Interviewer: What is the target, and where is the site?

Designer: It is a protein adenylyltransferase, or possibly one domain of it. The site spans a helix and neighbouring strand and loops, mixing hydrophobic and charged residues. All structures and binding effects here are computed, not measured.

Interviewer: The target sequence is: MRREAALKILREHKKDLEGRYGITKLGMFGSVARDEAVDSSDVDVVVEMAPDMLARASLKDELETLLNTKVDIVRYWRRMNQYLKRRIDNEALYV

The starting design, a 64-residue minibinder with two helices, is: MKKKTKKEKIESLLKEFIKNFKEDFLPEPDDPEEKLKIAKKLAKEMPEQLKKLLKKVIKILKEN

Backbone model:
């Protein structure tokens, strides 16, 4: 999945997804956000939302359908894994 | 993407649920005060999260 194609899709669905899942921020990080992805690369998505494990699983399934590729979703919060938090702080592109 | 069976959908859901649980309720910092807060939050919220998980499993089993 190319970076700009993924960003376009996320922007197009942002308001609907935020309203339905209670998301306050929606972005990308990892190889797609760095524009280094290959065709088989997962899209790494970062969200700020309440800790709702099933909502996040449903969001993953929906984003995989919209982007037609594998998606990994990470919830951004103060006490998350600090190595991952630093990666997101450095790389994330929010829509 | 390959078409998933109901078994594969349920297995994927459970795997994702466990992943999300680890991320939200087993954070890496080893702060005893924060661990206690998380444990209290887990005890309060997990029954409802398990009900939601079971409802989603049932929905998958009912799919055509």
């Amino acid at each position: 999945m190319r970076r700009e194609a993924a960003l376009k899709i996320l922007r197009e669905h942002k308001k609907d997804l935020e309203g339905r899942y209670g998301i306050t921020k929606l972005g990308m990080f990892g190889s797609v956000a760095r524009d280094e992805a290959v065709d088989s690369s997962d899209v790494d998505v970062v969200v700020e939302m309440a800790p709702d494990m099933l909502a996040r699983a449903s969001l993953k399934d929906e984003l995989e359908t919209l982007l037609n590729t594998k998606v990994d979703i990470v919830r951004y919060w103060r006490r998350m894994n600090q190595y991952l938090k630093r990666r997101i702080d450095n790389e994330a592109l929010y829509v | 993407m390959k078409k998933k069976t109901k078994k594969e959908k349920i297995e994927s859901l459970l795997k994702e649920f466990i992943k999300n649980f680890k991320e939200d309720f087993l954070p890496e910092p080893d702060d005893p005060e924060e661990k206690l807060k998380i444990a209290k939050k887990l005890a309060k919220e997990m029954p409802e999260q398990l009900k939601k998980l079971l409802k989603k499993v049932i929905k998958i089993l009912k799919e055509n």

What happens to binding if we go with E45→I, in the binder's second helix?

Designer: It is predicted to improve greatly, so this becomes the parent, the best design so far, on which we build. The starting design has no reliable placement on the target, whereas I45 now sits at the fringe of target P51. With so light a contact, removing a charge near a nonpolar surface may be what matters.

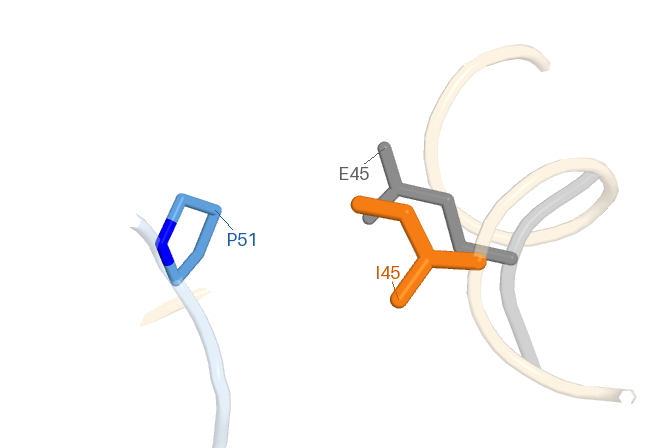
E45→I beside target P51, with the old side chain gray, the new one orange and target residues blue. Only one of the repeated predictions is pictured each time, with dashes for its possible hydrogen bonds; some don't hold up in repeat predictions, and the text doesn't count them.

Interviewer: Does L13→Q + I38→E, one mutation in each helix, bind more tightly than the parent?

Designer: No; predicted binding is weaker, and the parent stays. L13 grazes target L54, while Q13 hydrogen-bonds to target D61. E38 gains packing against target W77, and binder E28 against target N81. These added contacts don't explain the decline.

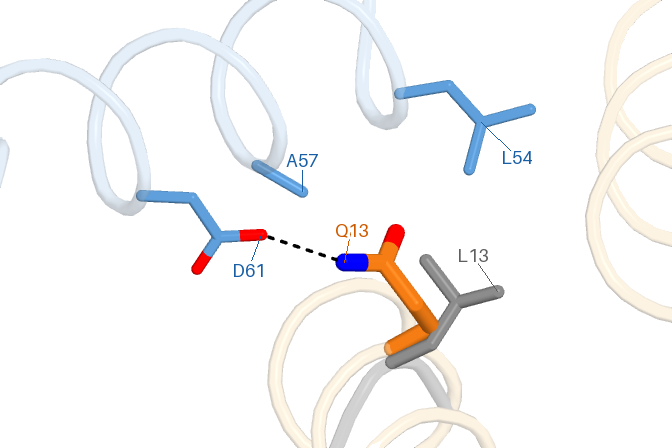
L13→Q with target L54, A57 and D61.

Interviewer: P29→R, in the loop between the helices: keep or toss, binding-wise?

Designer: Either. Modelled binding is about the same, so the parent retains proline. P29 only brushes target R79, and arginine finds no lasting partner, so little changes at the interface.

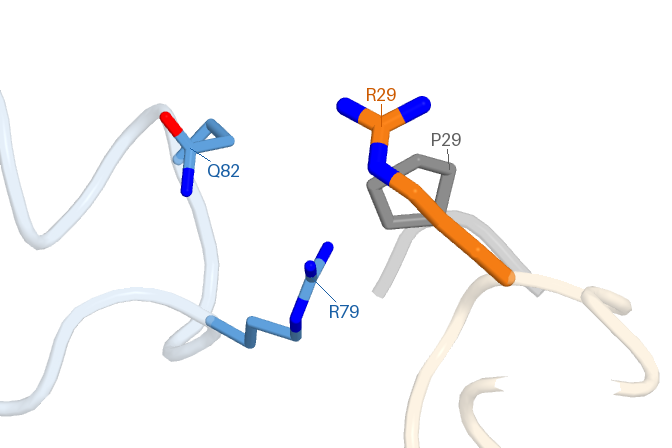
P29→R with target R79 and Q82.

Interviewer: What happens with E28→P, next door in the loop?

Designer: Predicted binding improves, and the mutation is carried forward. The glutamate's hydrogen bond to target N81 gives way to a faint contact with target R79. That hardly explains a gain, but proline restricts the backbone and may steady the loop in a useful shape.

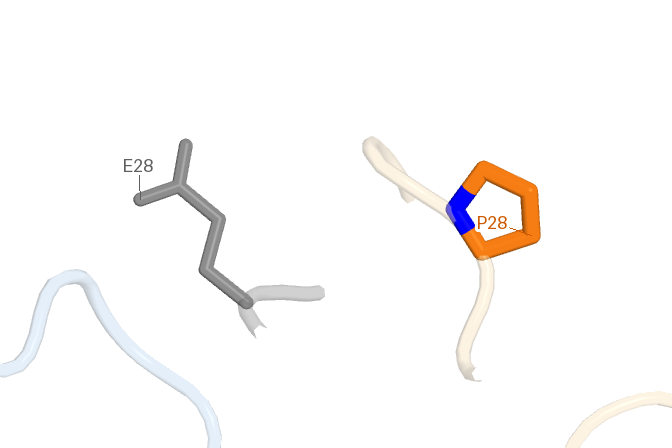
E28→P, with the old binder laid onto the new pose and no target residue near enough to draw.

Interviewer: Does the K52→E variant, changed in the second helix, bind more tightly?

Designer: Yes, it is predicted to, and it becomes the parent. Both side chains merely skim target L54, but binder K56 now packs against that leucine. Perhaps the glutamate, one helical turn away, helps position the lysine.

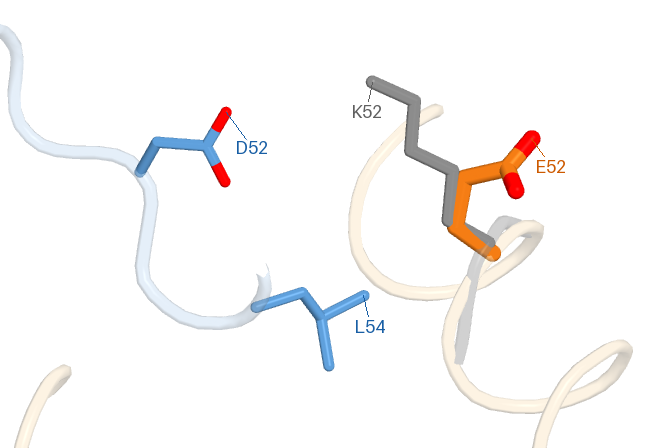
K52→E with target D52 and L54.

Interviewer: F17→W + N20→D + M46→F + Q49→A, across both helices: keep or toss?

Designer: Toss; computed binding is far worse, with no dependable pose. In the parent, all four touch target M53. N20 also hydrogen-bonds to the target's M53 backbone and R56, and Q49 to its D52 and the backbone of M53 and L54. Alanine cannot make those side-chain bonds, aspartate lacks asparagine's donor group, and larger rings may crowd the site. No single mutation can be blamed.

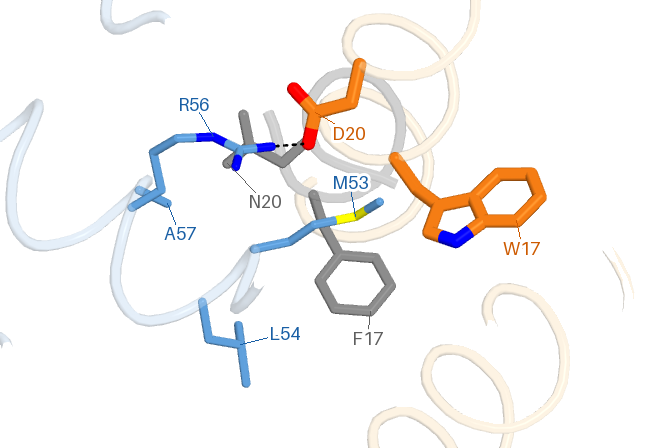
N20→D and F17→W with target M53, L54, R56 and A57.

Interviewer: What does E16→L + I45→E, in the first and second helices, do to binding?

Designer: It gets much weaker in the prediction, so both are dropped. The parent's E16 rests against target A57 and K60, and I45 grazes target P51 and M53; the variant cannot be placed reliably. Restoring the starting glutamate at 45 is a likely cause, though losing the acid at 16 may contribute.

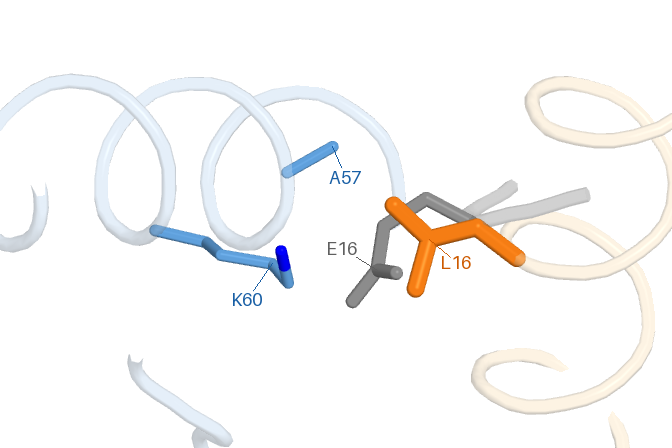
E16→L with target A57 and K60.

Interviewer: Does E16→Q alone give tighter binding than the parent?

Designer: No; binding is expected to weaken, so glutamate stays. Glutamine is similar in size and lies against the same target residues, A57 and K60. That suggests the negative charge is useful near the lysine.

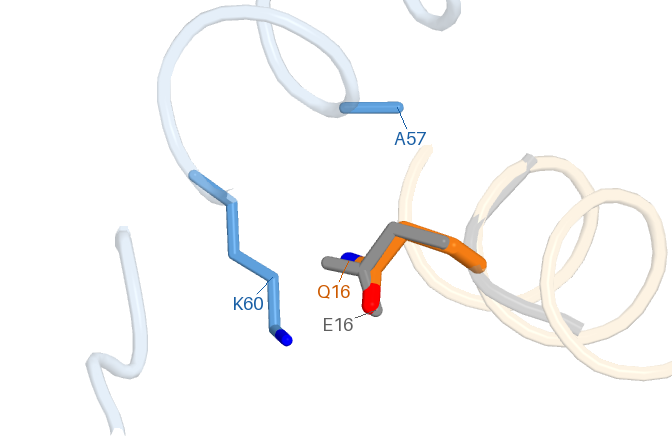
E16→Q with target A57 and K60.

Interviewer: Keep or toss D24→F + Q49→R, again one in each helix?

Designer: Toss; predicted binding falls sharply, and the pose becomes uncertain. D24 lies against target P51 and forms salt bridges with target R56 and R75, which phenylalanine cannot do. Arginine at 49 probably fits poorly where glutamine bonds to the target's D52 and nearby backbone. Either loss could be responsible.

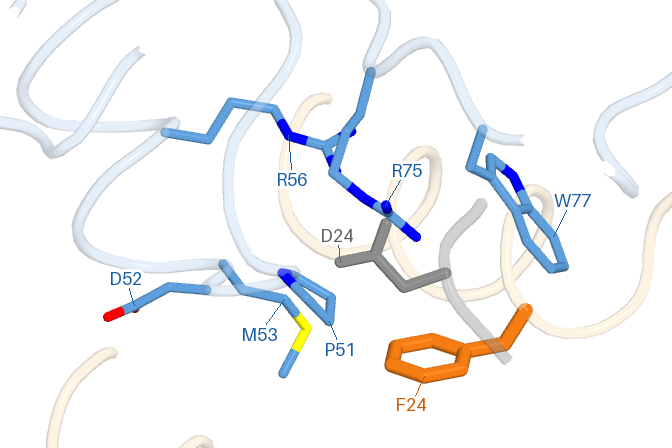
D24→F with target residues including P51, R56 and R75.

Interviewer: What happens if we take F17→Y in the first helix + K56→L in the second?

Designer: Modelled binding gets much weaker, and the parent stands. Y17 still covers target M53 and L54, as F17 does, but L56 has only a glancing contact with L54, where the lysine packs. Binder M46 also loses its contact with target M53. The added hydroxyl may suit this greasy patch poorly, or leucine may lack the reach.

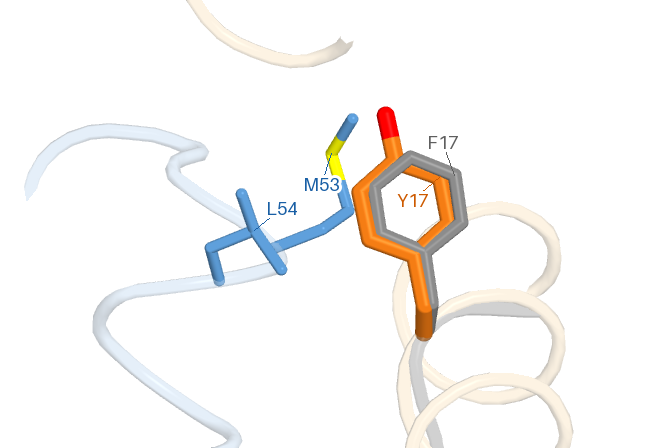
F17→Y with target M53 and L54.

Interviewer: Does N20→Y + E23→F + P29→E + K56→L, spanning both helices and the loop, bind more tightly?

Designer: No; it is predicted to be far weaker, with no trustworthy pose, and is discarded. The parent has N20's hydrogen bonds, E23's salt bridge to target R56, P29 against target R79 and K56 against target L54. Swapping fitted polar groups for bulky rings is plausibly costly, though the effects can't be separated.

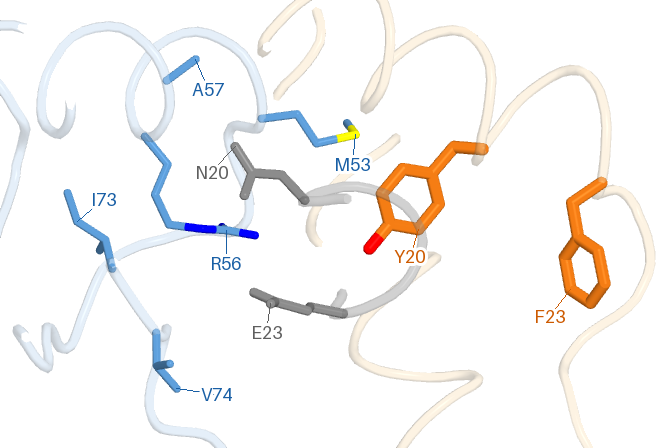
N20→Y and E23→F, laid onto the parent's pose, with target residues including M53, R56 and I73.

Interviewer: E16→D + K56→R, one in each helix: keep or toss?

Designer: Keep; computed binding improves, giving a new parent. D16 gives up glutamate's contact with target A57 but forms a salt bridge with target K60, despite the like charge of target D61 nearby. The binder's R56 still lies against target L54 and adds hydrogen bonds to that residue's backbone and to target S58. Binder E52 now packs against L54 too. Both mutations preserve charge while changing geometry, and either could supply the gain.

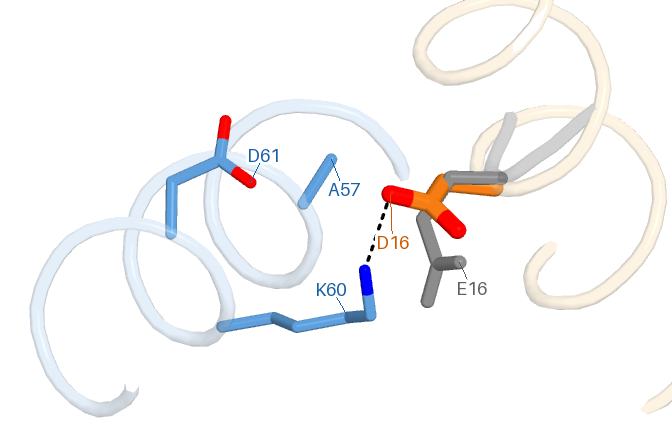
E16→D with target A57, K60 and D61.

Interviewer: What becomes of binding with S12→Y + N20→D + F21→M + D24→W, all in the first helix?

Designer: It is predicted to drop steeply, so none is kept. No convincing placement remains. S12 has no regular target contact in the parent, but F21 presses on target M53, N20 bonds to target M53 and R56, and D24 pairs with the target's arginines. Those three positions are the likelier sources of the loss.

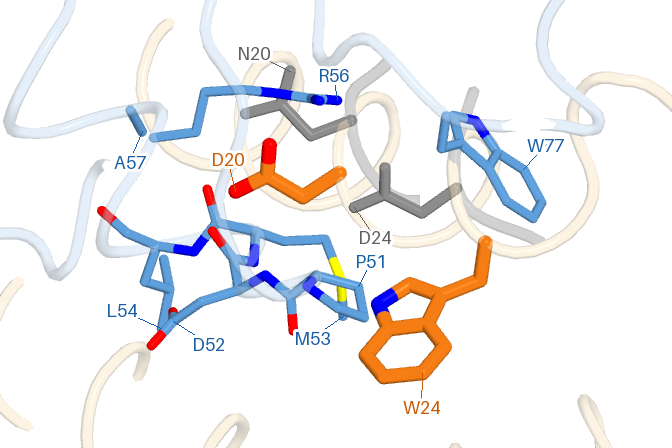
N20→D and D24→W, laid onto the parent's pose, with target residues including P51, M53 and R56.

Interviewer: Is D16→Q + D24→W + M46→L + R56→K, over both helices, a tighter binder?

Designer: No; modelled binding is far weaker, the pose is unreliable, and the parent remains. The mutations remove the acids that pair with target K60, R56 and R75, reshape a side chain touching target M53, and replace the arginine bonded to target L54 and S58. Every variant lacking D24 has fared badly, though always with other mutations present.

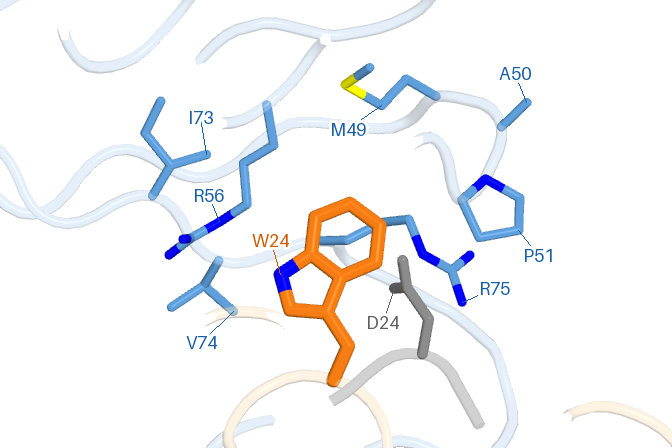
D24→W with target residues including P51, R56 and R75.

Interviewer: K2→R + P29→L + L36→K + I38→L covers the N-terminus, the loop and the second helix. Keep or toss?

Designer: Keep; predicted binding improves, and all four go forward. L29 packs against target R79, as the proline does, while L38 reaches target W77, which I38 does not steadily touch. Binder P27 also meets W77, and binder E34 gains packing and a salt bridge with R79. Positions 2 and 36 lack stable target contacts before and after. The gain probably comes from this wider interface, but no mutation is isolated.

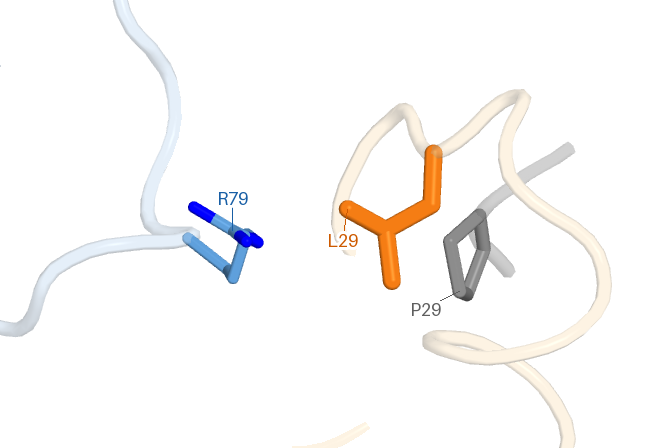
P29→L beside target R79, with the old binder laid onto the new pose.

Interviewer: What happens to binding with K35→R, early in the second helix?

Designer: Nothing really; the prediction is roughly unchanged, and lysine stays. Neither side chain holds a contact with the target, and the charge is the same.

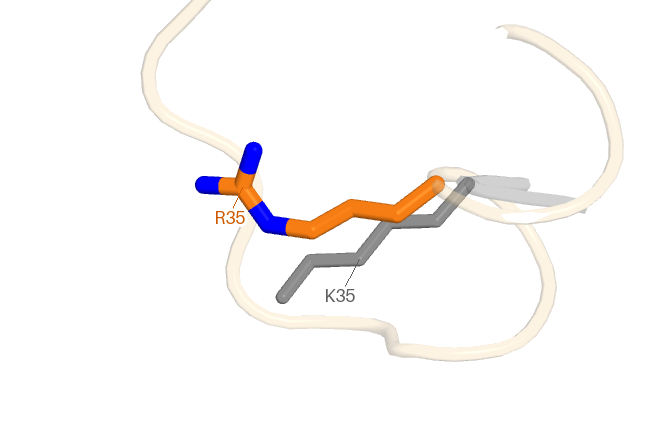
K35→R, with no target residue close enough to show.

Interviewer: Does E23→V, in the first helix, tighten binding?

Designer: No; computed binding is much weaker, so we retain glutamate. Its salt bridge to target R56 is traded for a slight touch on target W77, and binder K19 loses its hydrogen bond to the target's I73 backbone. As a lone mutation, this is good evidence that the acid matters, although valine also tends to destabilize helices.

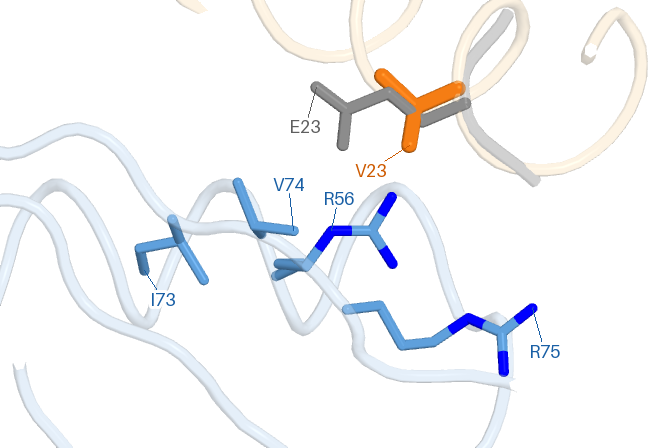
E23→V with target R56, I73, V74 and R75.

Interviewer: E34→D, in the second helix: keep or toss?

Designer: Toss; predicted binding worsens. Aspartate preserves the salt bridge to target R79 but not the packing. Binder L29 also leaves R79, and binder P27 and L38 leave target W77. Instead, P27 meets target M80 and P28 meets W77, while binder K41 approaches the like-charged target R75. The shorter acid may pull this edge out of its favored fit.

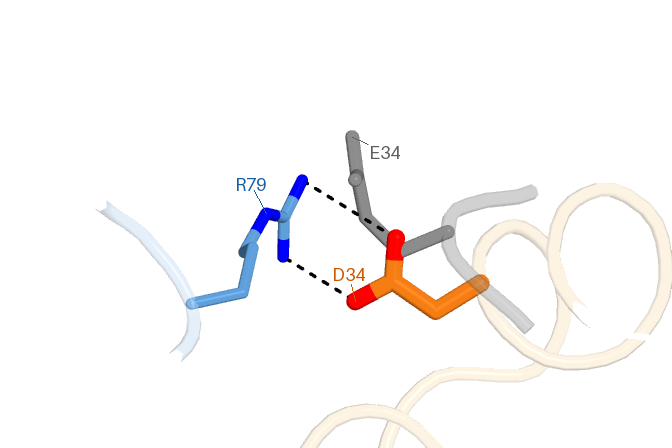
E34→D with target R79.

Interviewer: Which design is best overall?

Designer: The one carrying K2→R + E16→D + E28→P + P29→L + L36→K + I38→L + E45→I + K52→E + K56→R. It is predicted to bind far better than the start, with a confidently modelled interface.

Its sequence is: MRKKTKKEKIESLLKDFIKNFKEDFLPPLDDPEEKKKLAKKLAKIMPEQLKELLKRVIKILKEN

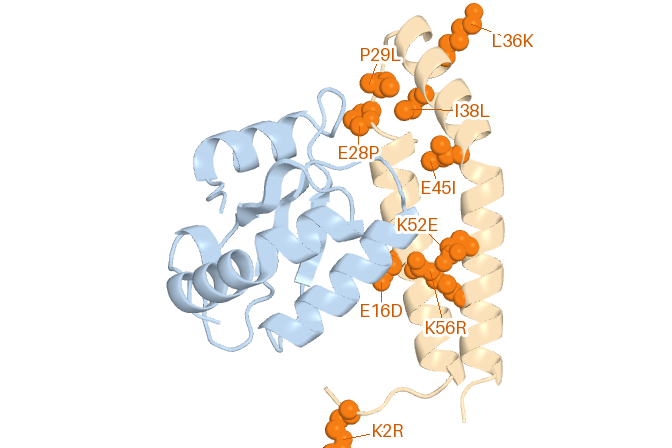
The final complex, with the target pale blue, the binder pale orange and side chains that differ from the start as orange spheres.

Interviewer: So what does this target want from a binder?

Designer: The predictions favor hydrophobic cover for target P51, M53 and L54, supplied by binder F17, F21, F25, M46 and L53. Beside it, the amides of binder N20 and Q49 and the arginine at 56 hydrogen-bond to the target's backbone. Support for these positions comes from contacts and combined mutations, so their individual weights are uncertain.

Around that centre, the predictions favor binder acids facing the target's basic residues: D16 toward K60, E23 toward R56, D24 toward R56 and R75, and the longer glutamate at 34 toward R79. They also favor isoleucine at binder position 45, proline at 28 and glutamate at 52, and probably nonpolar packing against target W77.

They disfavor glutamate at 45, neutralizing the interface acids, and combinations that put bulky rings in place of the central polar residues. Even a charge-preserving swap deserves care, since a salt bridge can survive while the packing around it is lost.